User: The target is a PAS domain-containing protein from Alphaproteobacteria: MGSIEGEPMLSGTALRHQMILPEQQFLYDYWRSKCRNGQLPRREDIDPADIYQHLPMISIIEVCAETLVKTDVRRYKYRLAGTGFWDMYEAEITGQYIDELPIGCRCDYWHRVLGRIMDKRRPSAGVTKPGTPLRAHLAQFWIRLPLSEDGVNVSSILGFDHLVKYSEMPQNLSEPQRISA

The starting minibinder is: MLFKEGMTEKEKLEEILKWYQDALEDLESGLVQYIFENDPKDDQEYKQILIEHTKKEIEETKEKIKKA

A model of the two together, with the target as the first chain:
């Protein structure tokens, strides 16, 4: 909120239609407050004390470029995952690659989402299913925010996830917010 | 995505337009899904509302750029 409060929320609010929960909006605004002069924040610019209430569902995803003979394939590894991810995956996921998780077609979904963030150098947010059968009754609200060691090239991605029962979904989802000038 | 120091109002509007255009691409490509009920029909309806809203914001932003 600090330095961004003096500027209109112009460039970032285009994604607010993708950010339905207040938690998604908070983390987006926080991430924006750490962007200076058009540069992406570094991982060290994210202070856990500023986002303490969300830490159980915070993750850091490391982007690993692996070169194989005749192919280059991005892999995404959880460098850090809050304690709440156990409820989602029934496993500790820190140190695991997304392609090793038991999430079925959600593996392709996440590779598309994260790949887009790498290419566009922009956040993304949405709602999807967790990909495990035991969580089929839940919606996964998510946000993914690029981080960079050089201010330009994405090296890791800050993640936040919130599981909500469909019976507890926000009721005013038909009224998207406008971008304020 | 972020305003750089020294940007004109027109340059700021052009950045906003780019963000709306990217958001529309995400919506139309199915990259971002919105699942609010167990009925896929409701999810498709919400998606169309977001698409129409985003298209409206794109046109309004283009008009602001012409005036800047």
């Amino acid at each position: 909120m600090g330095s961004i409060e003096g500027e209109p929320m112009l460039s970032g609010t285009a994604l607010r239609h993708q950010m339905i929960l207040p938690e998604q909006q908070f983390l987006y605004d926080y991430w924006r407050s750490k962007c200076r002069n058009g540069q992406l924040p570094r991982r060290e610019d994210i202070d856990p004390a500023d986002i303490y209430q969300h830490l159980p569902m915070i993750s850091i995803i490391e982007v690993c470029a692996e070169t194989l003979v005749k192919t280059d394939v991005r892999r995404y590894k959880y460098r850090l995952a809050g304690t709440g991810f156990w409820d989602m995956y029934e496993a500790e996921i820190t140190g695991q690659y997304i392609d090793e998780l038991p999430i079925g077609c959600r593996c392709d979904y996440w590779h598309r989402v994260l790949g887009r963030i790498m290419d566009k150098r922009r956040p993304s947010a949405g709602v999807t299913k967790p990909g495990t059968p035991l969580r089929a009754h839940l919606a996964q609200f998510w946000i993914r925010l690029p981080l960079s060691e050089d201010g330009v090239n994405v090296s890791s991605i800050l993640g936040f996830d919130h599981l909500v029962k469909y019976s507890e979904m926000p009721q005013n989802l038909s009224e998207p917010q406008r971008i304020s000038a | 995505m972020l305003f750089k120091e020294g940007m004109t109002e027109k340059e700021k509007l052009e950045e906003i337009l780019k963000w709306y255009q990217d958001a529309l691409e995400d919506l139309e490509s199915g990259l971002v899904q919105y699942i609010f009920e167990n009925d896929p029909k409701d999810d498709q309806e919400y998606k169309q509302i977001l698409i129409e809203h985003t298209k409206k914001e794109i046109e309004e932003t283009k008009e602001k750029i012409k005036k800047a």

Reply: Every structure and binding outcome here is a prediction from a modeled interface, not a measurement.

User: How do the binder mutations L2I and W19R change binding?

Reply: They erode predicted binding, so the start remains the parent sequence, the best design so far. Position 2 lies in a loop and position 19 in the first helix, where an aromatic ring gives way to a positive charge. Neither design docks reliably, so contacts cannot explain the loss.

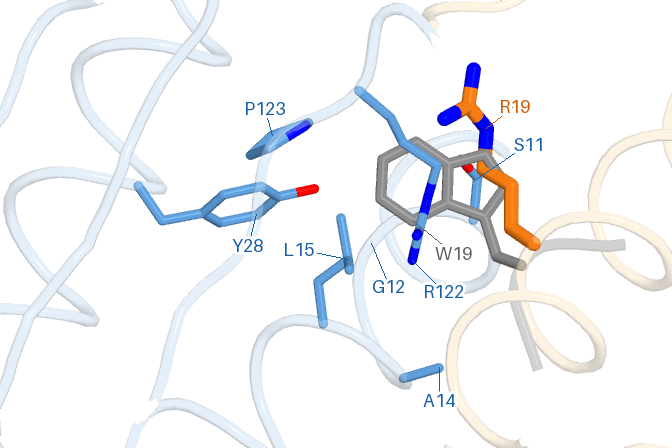
W19R near target L15, R122 and P123, with the old side chain gray, the new one orange and target residues blue. Here and below, any dashes link polar atoms that lie close in one sampled model; a bond that most other predictions lack is treated as absent in the text.

User: Is L2I with Y34I worth pursuing?

Reply: No, it is predicted to bind worse. Both loop positions become beta-branched, and position 34 loses its ring and hydroxyl. With no dependable structure before or after, the cause stays open.

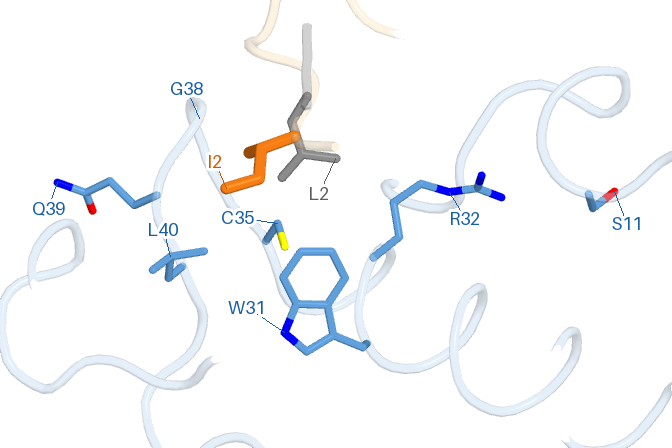
L2I beside target W31, R32 and C35.

User: Is binding diminished in the Q33F variant?

Reply: No, predicted binding is about the same, and the parent sequence stays. Trading this loop amide for an aromatic ring leaves the binder's placement uncertain.

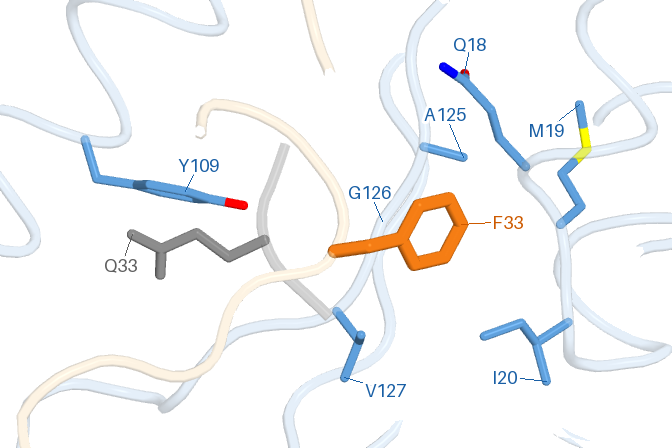
Q33F near target Q18, Y109 and V127.

User: Would F3L, D22E and Y46F disrupt binding?

Reply: Probably, according to the prediction, so they are set aside. They shrink a loop residue, lengthen an acid in the first helix and remove a hydroxyl from the second, but there are no trustworthy contacts to compare.

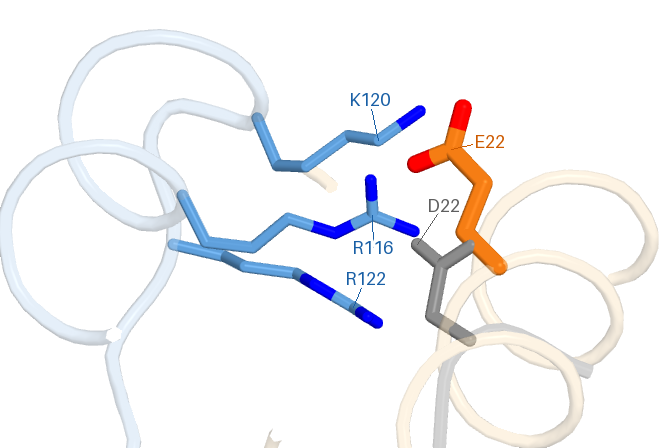
D22E beside target R116, K120 and R122.

User: Suppose M1G were present. Would this be a poorer binder?

Reply: No, a better one in the model, and M1G joins the parent sequence. The binder now takes a defined position, with the backbone of G1 hydrogen-bonding to the backbones of target C35, N37 and G38. Glycine's small size and flexibility may let the chain's tip settle against that loop.

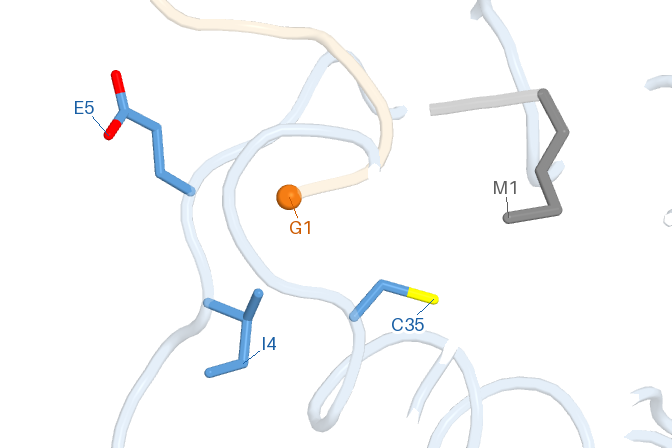
M1G near target I4, E5 and C35, with the old binder laid onto the new pose.

User: True or false: E5L with F36Y weakens binding.

Reply: True, predicted binding becomes far weaker. In the parent sequence, binder E5 makes a backbone hydrogen bond to target N37, while binder F36 nestles among target I20, V127, F141, M169 and L173. The variant has no clear placement. A hydroxyl may suit that greasy patch poorly, though either loop mutation could be responsible.

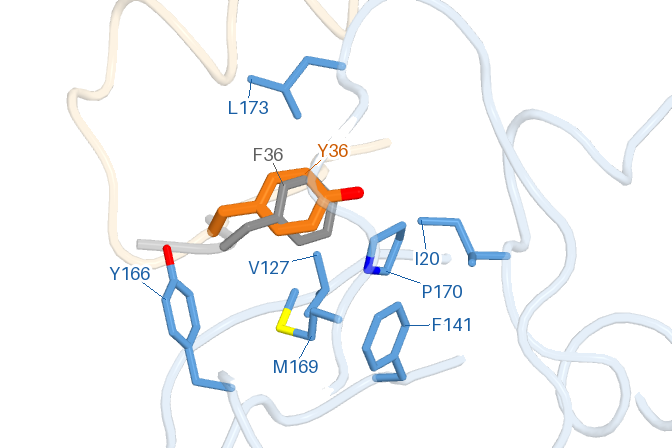
F36Y among target I20, V127, F141, M169 and L173.

User: Explain briefly how W19M changes binding.

Reply: It sharply erodes predicted binding. Binder W19 rests against target L15, R122 and P123, and with methionine the binder no longer docks convincingly. This lone mutation suggests that a thin, flexible chain cannot replace the broad ring, despite being hydrophobic.

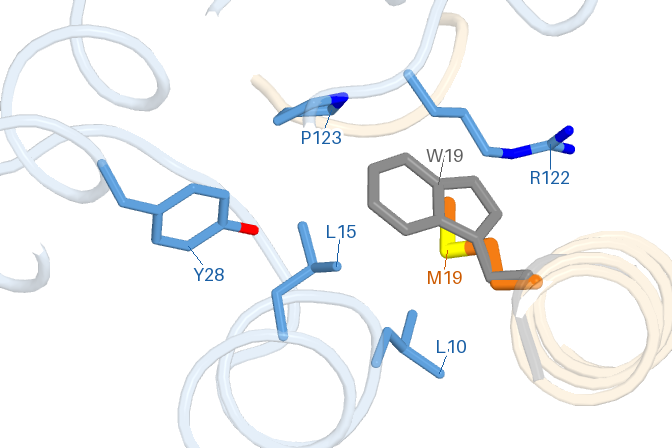
W19M laid onto the earlier pose, near target L15, R122 and P123.

User: Is the variant with A23D, E37S and H53K worth pursuing?

Reply: No, it is expected to bind worse. Binder A23 only grazes target Q18, whereas D23 meets target A14 and hydrogen-bonds to the L15 backbone. However, S37 keeps little of the glutamate's contact with target Y166, and K53 loses the histidine's hydrogen bond to target H17. Elsewhere, binder I35 gains a backbone hydrogen bond to target Y166, but binder E15, W19 and I49 lose their respective links to target R122, P123 and P176. The losses may outweigh the gains.

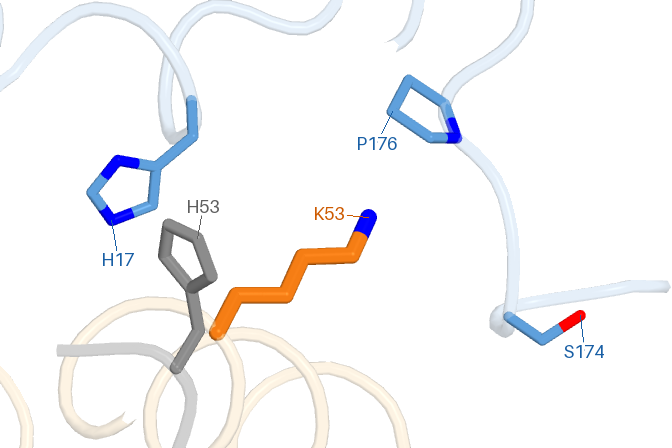
H53K near target H17, S174 and P176.

User: Is binding diminished with K12Y, K18D and Q33F?

Reply: Yes, predicted binding is greatly diminished, and the placement becomes uncertain. Beforehand, binder K12 forms a salt bridge with target E7, and binder K18 brushes target R122. Binder Q33 lies against target Y109 and hydrogen-bonds to target R106 and T128. A phenylalanine side chain cannot make such bonds, a plausible cost, although this trial does not isolate it and Q33F changes little in the poorly docked start.

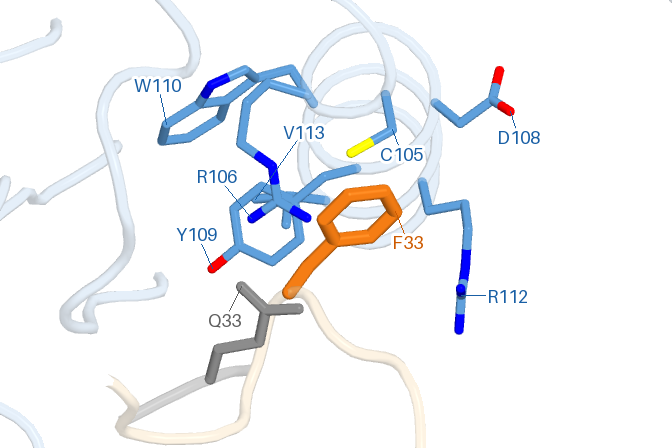
Q33F laid onto the earlier pose, near target R106 and Y109.

User: Would W19V and N38D disrupt binding?

Reply: Yes, severely in the prediction, leaving no reliable complex. Binder loop residue N38 only skims target Y166, so losing the tryptophan's packing seems the likelier cause, in line with W19M.

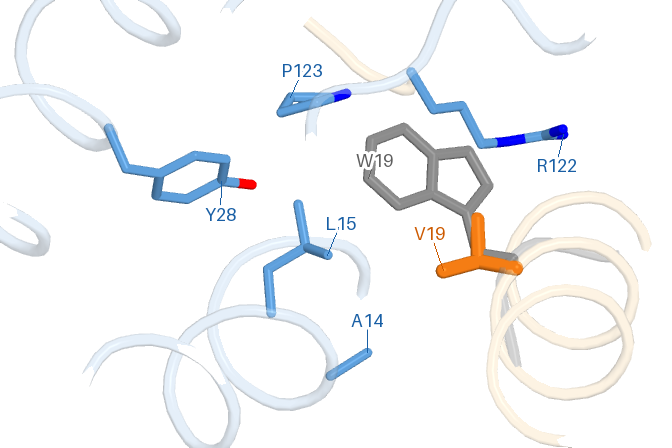
W19V laid onto the earlier pose, near target L15, R122 and P123.

User: Suppose E5N and Y34M were present. Would the binder be poorer?

Reply: Yes, far poorer as modeled, with no settled placement. Binder Y34 hydrogen-bonds to the backbone of target Q18 and presses on target Q18, I20, G126 and V127. Methionine offers neither ring nor hydroxyl, which may matter, but E5N also alters the residue bonded to target N37.

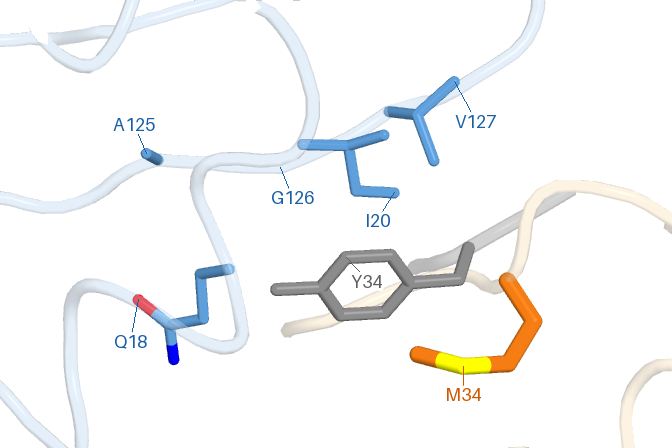
Y34M beside target Q18, I20, G126 and V127.

User: True or false: D42K with H53K makes a weaker binder.

Reply: False, it is predicted to be stronger, and both second-helix mutations enter the parent sequence. Position 42 has no lasting target contact either way, and K53 gives up the hydrogen bond to target H17, merely brushing it and target Q177. Local contacts therefore don't explain the gain.

Shifts elsewhere might. Binder D26 replaces binder E15 in a salt bridge with target R122, and binder I35 and N38 engage target Y166, although binder Y34 and Y46 lose packing against target V127 and P176, respectively.

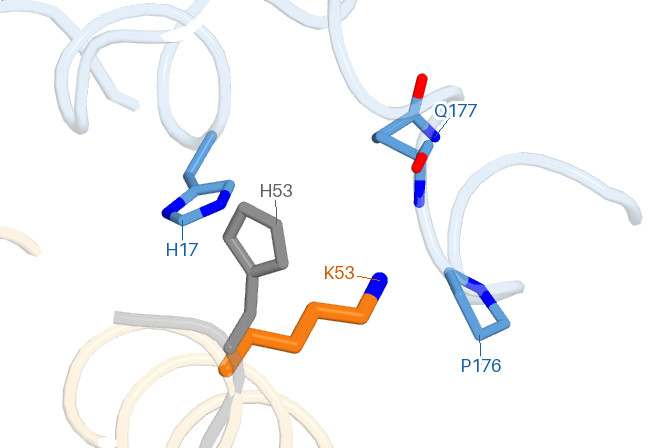
H53K near target H17, P176 and Q177.

User: How do K12L, W19Q and I35F change binding?

Reply: They erode predicted binding heavily, and no dependable complex forms. In the parent sequence, binder K12 hardly reaches target I4, but binder W19 leans on target R122 and P123. Binder I35 sits against target T128 and K129, with backbone hydrogen bonds to target V127 and Y166. A bulkier ring could disturb that loop, though losing W19 may be enough.

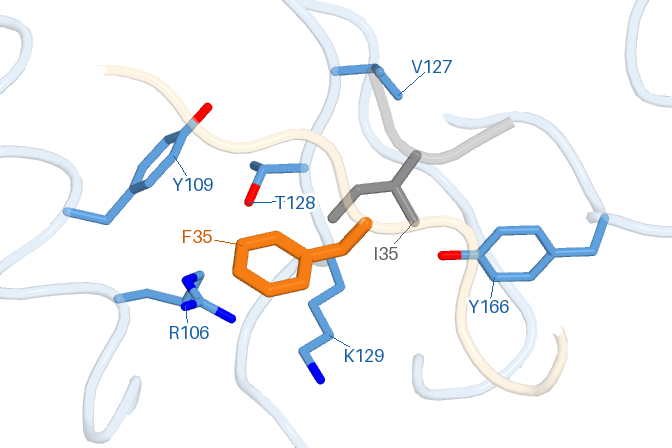
I35F near target V127, T128, K129 and Y166.

User: Is the combination of A23D, V32I and E37S worth pursuing?

Reply: Yes, it is predicted to bind better and becomes the parent sequence. In the binder's loop, V32 contacts target Q18, whereas the larger I32 reaches target W142, plausibly a better hydrophobic match. Positions 23 and 37 touch the target only lightly, before and after. Binder D26 switches its salt bridge from target R122 to K120, replacing binder D22 there, and binder Y46 and I49 gain packing against target P176.

A23D and E37S also appear in a losing trial, which points toward V32I without proving its role.

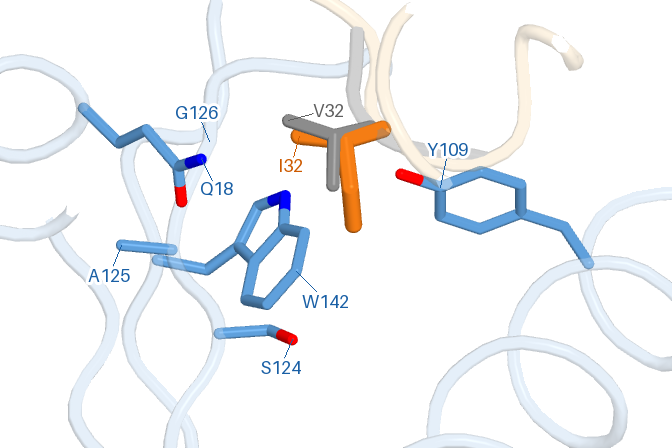
V32I near target Q18, Y109 and W142.

User: Is binding diminished by K4E?

Reply: No, predicted binding is essentially unchanged, and the parent sequence keeps K4. Either residue at this loop position just grazes target N37 and G38, which may be why reversing the charge matters so little.

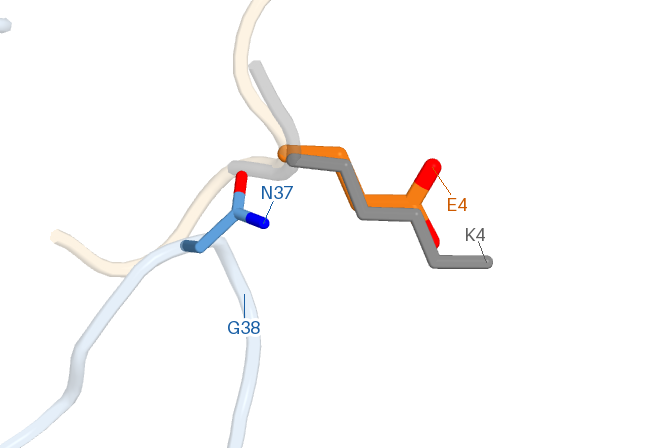
K4E beside target N37 and G38.

User: Which design is best overall, and what does this target want?

Reply: The best carries M1G, A23D, V32I, E37S, D42K and H53K, and is predicted to bind far better than the start: GLFKEGMTEKEKLEEILKWYQDDLEDLESGLIQYIFSNDPKKDQEYKQILIEKTKKEIEETKEKIKKA

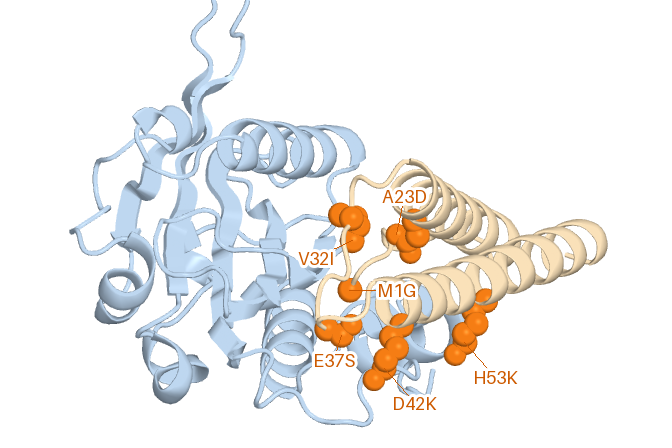
The whole final complex, with the target pale blue, the binder pale orange and side chains that differ from the start as orange spheres.

The predictions favor a binder loop that pairs its backbone with the target strand at V127, through binder Q33 and I35. Around it, they favor an aliphatic residue at 32 against target W142, a polar amide at 33 for target R106 and T128, tyrosine at 34 against target Q18 and I20, and phenylalanine at 36 in the hydrophobic patch around target M169 and L173.

On the first helix, they favor tryptophan at 19 against target R122, and acids at 22, 25 and 26 facing the basic patch of target R116, K120 and R122. On the second, binder Y46, I49 and L50 supply hydrophobic cover for target P176. Glycine at position 1 suits backbone bonding to target C35 and G38.

The clearest thing to avoid is replacing binder W19. The predictions also discourage Y34I, Y34M, I35F, F36Y and, in a well-docked binder, Q33F, though those losses all come alongside other mutations.